Side chain changes in a minibinder against a Strongyloidea C-type lectin domain

The target was a C-type lectin domain-containing protein from Strongyloidea, possibly a single domain of it.

Target sequence: MSELHFQRTDSNDAPLAIQTCPAGFTRSGDACYYVEIEKLDFPSAVIRCSQKGGTIFSPTSLEQWDVTSMTPAYFWTWTGIVQQTDVEEPHFKGPGAVDFFRNWLVKPFTVAANGWSIASKCAAFYNTGIGSSNYVFFYPCTSLYHSICQKNFDTDI

Starting binder sequence: GEEQRRMAEALIRALDEAIREIEENSSPEDEEAQRYLGNLREFRDEAEKLKDSGVSEEDALAFLRVFGMIARIFMREFRRRLREQ

The predicted pose of the binder on its target:
Amino acid sequence: MSELHFQRTDSNDAPLAIQTCPAGFTRSGDACYYVEIEKLDFPSAVIRCSQKGGTIFSPTSLEQWDVTSMTPAYFWTWTGIVQQTDVEEPHFKGPGAVDFFRNWLVKPFTVAANGWSIASKCAAFYNTGIGSSNYVFFYPCTSLYHSICQKNFDTDI
Amino acid sequence: GEEQRRMAEALIRALDEAIREIEENSSPEDEEAQRYLGNLREFRDEAEKLKDSGVSEEDALAFLRVFGMIARIFMREFRRRLREQ
Repeated sequence: MSELHFQRTDSNDAPLAIQTCPAGFTRSGDACYYVEIEKLDFPSAVIRCSQKGGTIFSPTSLEQWDVTSMTPAYFWTWTGIVQQTDVEEPHFKGPGAVDFFRNWLVKPFTVAANGWSIASKCAAFYNTGIGSSNYVFFYPCTSLYHSICQKNFDTDI
Repeated sequence: GEEQRRMAEALIRALDEAIREIEENSSPEDEEAQRYLGNLREFRDEAEKLKDSGVSEEDALAFLRVFGMIARIFMREFRRRLREQ
């Protein structure tokens, strides 16, 4: 009976799953993101994101990919995309989907045409500040770039 | 090698032409145009470094291609803005 005396709230929200982002992360759609301003090599960026409780940027949809537009203009920013050998396909370091690789900078839309080599196995993008022109290219994994850390919400609710 | 140097020189010429076009068609008060100039000048400096750098020719050509594509994006937007004014 005592619990039924709490003041009634007039709420129109009936979210199936309300989850909050970790400290420092910003919610966008179904995930939390943190733009790391310290320039790091790719392995260090992966570790930094893990230490914050997330992963390196690993979008599962075009909606999540559009988070790249939230990075400051003129930033070079790691994606989570890697390819270790010339006999595998590029993939996200994480659960990201590969099928939106249509965002390659240069036609033909292949890794070979877009900078992949034994010396350049990690992919990044440059934010021009103009529309949705954040295209992907491969660079040496030792390059010092910004990164995006990502933490997805639980989708089972 | 020779292809690397040739491509870098061509890009530098294109960047110099783009920089001149912005300088001649904008005022110092146009902050967006000044940001494009800063980035194009940075790309020009990087292209100079890549012209004779010790990185693999394959990687140098790839970077030069990227700088050229980004520069074209900047110039397309700059020219669009000029037409609207």

All structures and binding effects here were computed rather than measured, so they are plausible guesses at best.

R65→E, in the binder's third helix, was predicted to impair binding. The arginine had rested against target V106 and hydrogen-bonded to the backbone of target A113, whereas the mutant could not be placed reliably. A shorter, negatively charged side chain may have suited this partly nonpolar patch poorly.

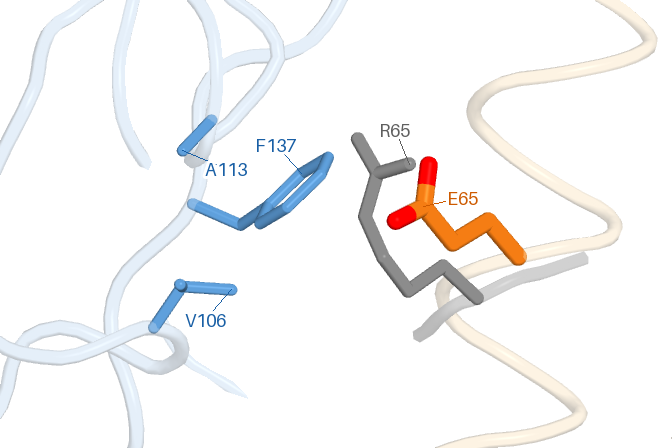
R65→E near target V106, A113 and F137, with the old side chain gray, the new one orange and target residues blue. In every panel, a dashed line is a polar contact in that particular model; the text goes by what most predictions agree on, which may be fewer bonds.

The mutant R35→M/N39→W/F63→H was predicted to bind far more weakly than the starting design. In the binder's second helix, R35 and N39 had both touched target Y74, with N39 also hydrogen-bonding to target Y126. In the third, F63 had met target Y139 and P140. No dependable binding arrangement emerged, and the blame could not be divided.

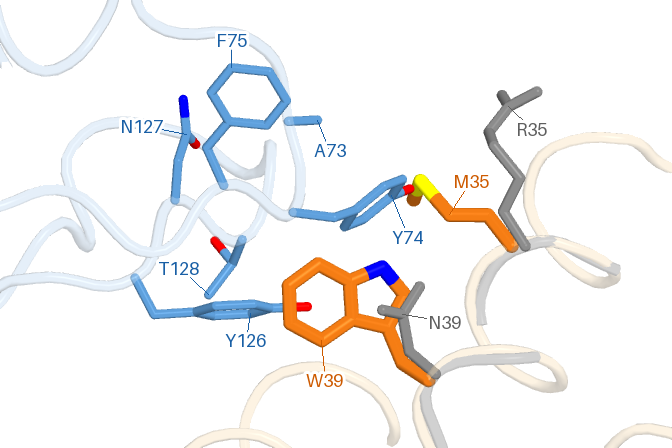
N39→W and R35→M laid onto the earlier pose, near target Y74, Y126 and T128.

R35→F/F67→L/I70→H was predicted to diminish binding sharply, so the starting design stayed the running best. Binder F67 and I70, both on the third helix, had leaned on target W76 and Y126 respectively. The mutant's placement was uncertain. A polar histidine might have fitted that aromatic surface badly, though either other mutation could have been responsible.

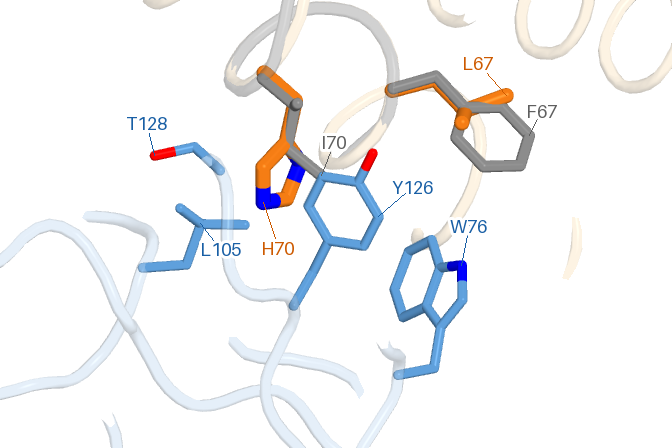
I70→H and F67→L laid onto the earlier pose, near target W76, L105 and Y126.

On its own, F67→L was predicted to improve binding, and it was carried forward. Leucine kept the contact with target W76, while binder F63 gained that tryptophan and let go of target P140. Binder I73 also left target T128. The smaller side chain perhaps made room for its neighbor to share the tryptophan ring.

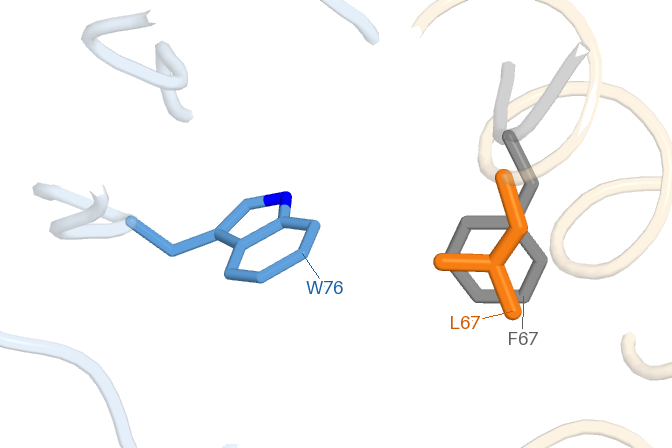
F67→L beside target W76.

F63→M left predicted binding about the same and was not kept. Phenylalanine had touched target W76 and Y139, whereas methionine reached only Y139. An aromatic ring seemed unnecessary here when another hydrophobic side chain took its place.

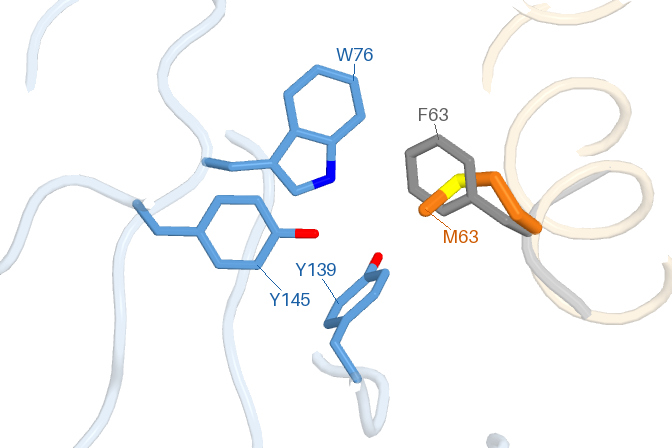
F63→M near target W76, Y139 and Y145.

With N39→H, the binder was predicted to bind much more weakly. The asparagine had sat against target Y74, and the mutant had no trustworthy placement. The site may have been too tight for a ring.

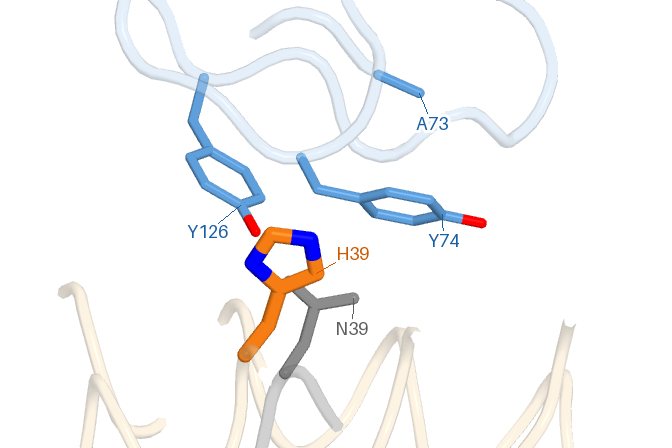
N39→H near target A73, Y74 and Y126.

F63→I/V66→F/I70→F was predicted to impair binding severely. These third-helix positions had covered a broad hydrophobic surface: F63 on target W76 and Y139, V66 on target L105 and F137, and I70 on target W76 and Y126. Two new rings could have overfilled the interface, but there was no reliable model of the complex to show it.

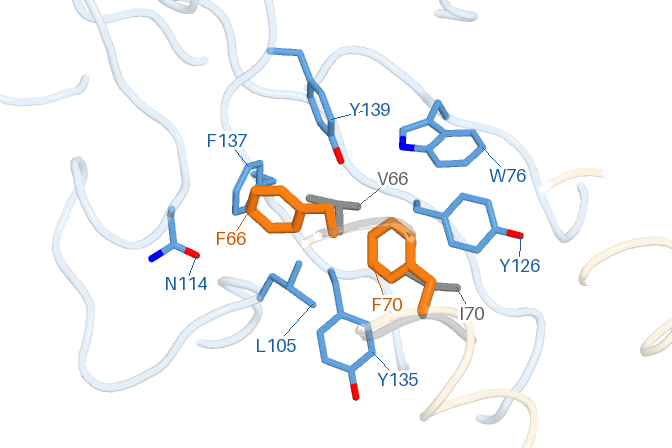
V66→F and I70→F laid onto the earlier pose, near target W76, L105, Y126 and F137.

D59→E/F63→M/R65→M was predicted to boost binding and became the running best. Along the third helix, position 59 traded a hydrogen bond to target S120 for contact with target P140, and M63 retained target W76 and Y139. Binder M65 settled on target F137, which the arginine had only grazed. Since F63→M alone had changed little, added nonpolar contact at 59 or 65 was a plausible cause, though neither mutation was isolated.

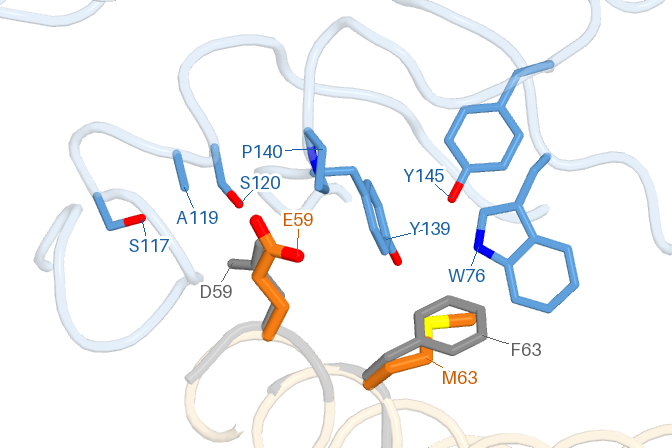
D59→E and F63→M near target W76, S120, Y139 and P140.

The mutant F74→V was predicted to bind more tightly, and the mutation was kept. The binder's phenylalanine, on the third helix, had contacted target Y74, Y126, T128 and I130, while valine merely brushed T128. Binder A62 and M65 also lost target F137, and binder E77 lost target I130. In exchange, binder R35 gained target A73, G129 and I130. Removing the ring may have let the second helix sit closer to these target loops, a reminder that a residue with many contacts can still be in the way.

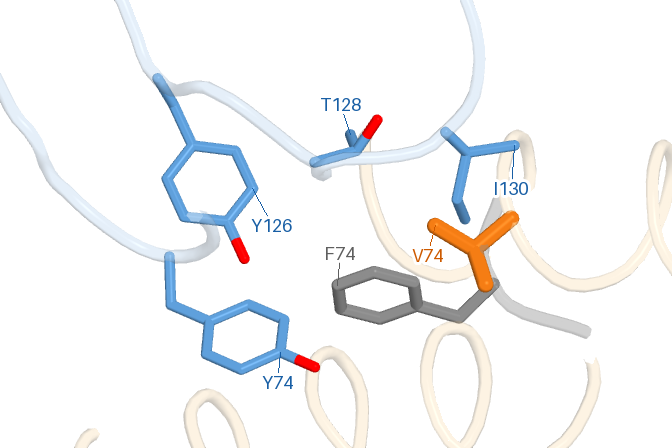
Binder F74→V near target Y74, Y126, T128 and I130.

N39→H, made on this new running best, was predicted to diminish binding greatly. Histidine preserved the contacts with target Y74 and T128 and the hydrogen bond to the T128 backbone. However, the hydrogen bond to target Y126 disappeared, as did the newly gained contacts of binder R35. As before, the compact amide appeared to fit where a ring did not.

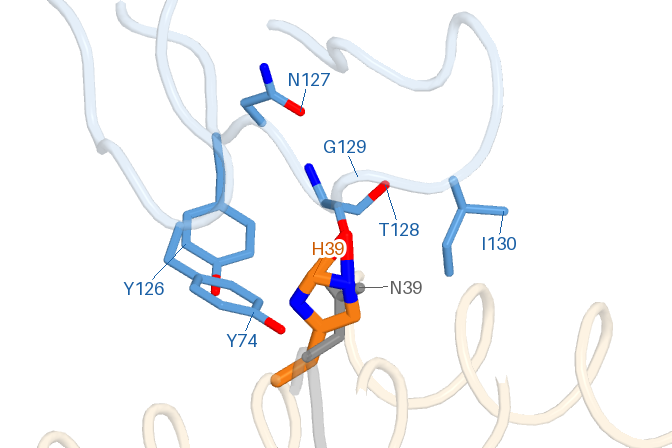
N39→H near target Y74, Y126, T128 and I130.

R35→F/V66→M/I70→N was predicted to impair binding heavily, and the mutant's position on the target was unresolved. Binder R35 had spanned target A73, Y74, G129 and I130, V66 had touched target F137, and I70 had met target L105 and Y126. Burying a polar asparagine there could have been costly, but its effect could not be separated from the others.

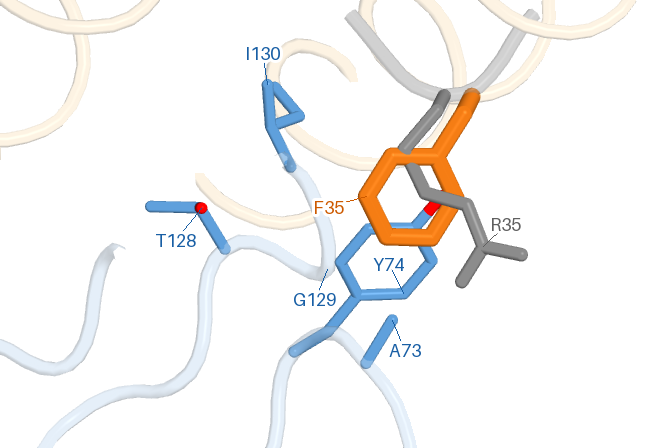
R35→F laid onto the earlier pose, near target A73, Y74, G129 and I130.

A binder carrying R35→F/I70→F/E77→W was predicted to bind far more weakly. It shifted on the target, and none of the new aromatic residues found a lasting contact, including at position 77, where glutamate had skimmed target I130. Binder E42, M63 and M69 also lost target Y74, W76 and V106 respectively. Large rings apparently offered no automatic advantage, even against an aromatic surface.

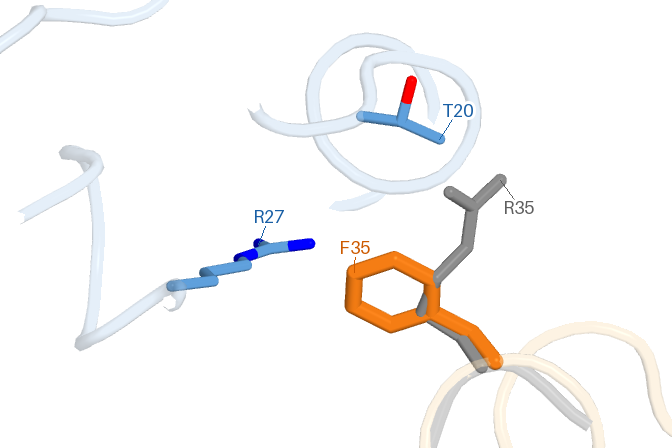
R35→F with the old binder laid onto the new pose, near target T20 and R27.

E59→V made no appreciable difference to predicted binding, so glutamate stayed. Both side chains lay against target P140, although binder M63 lost target W76 in the mutant. The negative charge at 59 therefore seemed dispensable.

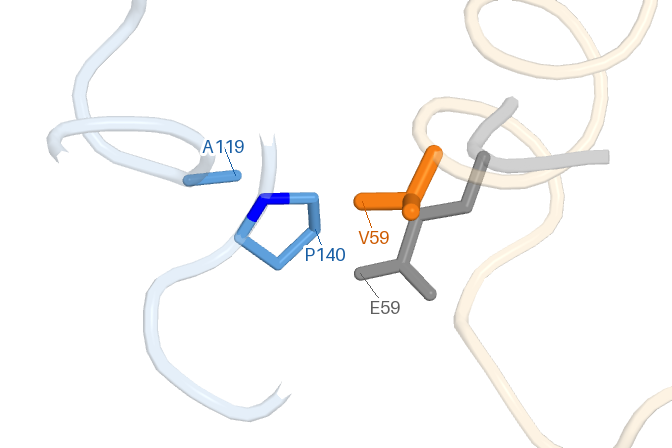
E59→V near target A119 and P140.

R35→N/N39→E/M63→S was predicted to diminish binding steeply, leaving no credible arrangement of the complex. Asparagine lacked the reach of binder R35, and serine offered little to replace methionine against target W76 and Y139. At 39, a charged glutamate side chain could not donate a hydrogen bond as the amide could. Any of these might have contributed.

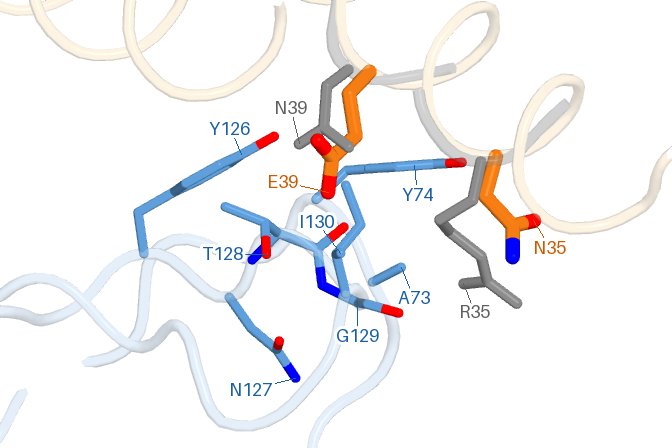
N39→E and R35→N laid onto the earlier pose, near target Y74, Y126, T128 and I130.

The mutant G1→Q/R35→E/N39→Q was predicted to bind much more weakly. Binder position 1 had no stable target contact before or after. Binder Q39 kept the hydrogen bonds to target Y126 and T128, while E35 touched and hydrogen-bonded to target Y74 but gave up target A73, G129 and I130. The binder shifted, pulling its E42 off target Y74 and its M63 off target W76. Preserving the hydrogen bonds was seemingly not enough.

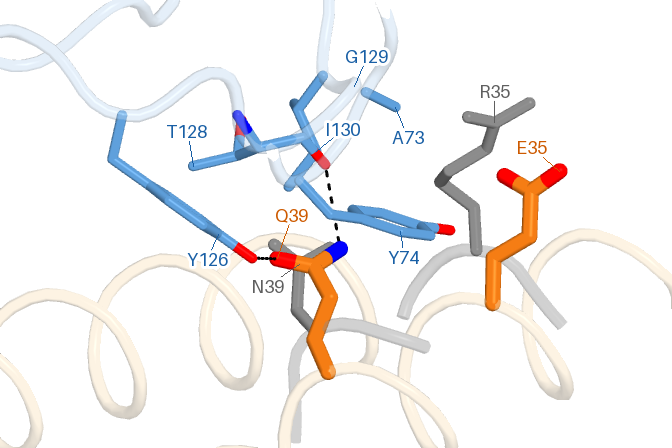
N39→Q and R35→E near target Y74, Y126, T128 and I130.

The best design overall carried D59→E/F63→M/R65→M/F67→L/F74→V. It was predicted to bind far more tightly than the starting design, with a confidently modelled interface.

Final binder sequence: GEEQRRMAEALIRALDEAIREIEENSSPEDEEAQRYLGNLREFRDEAEKLKDSGVSEEEALAMLMVLGMIARIVMREFRRRLREQ

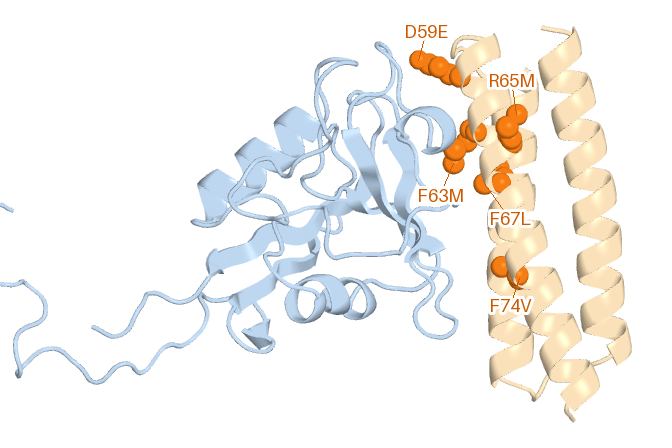
The whole final complex, with the target pale blue, the binder pale orange and side chains that differ from the start as orange spheres.

Taken together, the predictions favored medium-sized hydrophobic side chains along the binder's third helix: M63 and L67 on target W76, V66 and M69 on target F137, I70 on target L105 and Y126, and I73 on target Y135. Smaller residues outranked phenylalanine at binder positions 67 and 74, while position 59 accepted glutamate or valine beside target P140.

On the second helix, they favored a compact asparagine at 39, hydrogen-bonded to target Y126 and the T128 backbone, with binder Y36, E42 and F43 adding contacts nearby. A long arginine at 35 appeared to suit the target loops around Y74 and I130, although it was only ever replaced alongside other mutations. The predictions argued against histidine at 39 and glutamate at 65 and, less certainly because the mutations came in groups, against polar or aromatic replacements at 70 and added bulk at 66.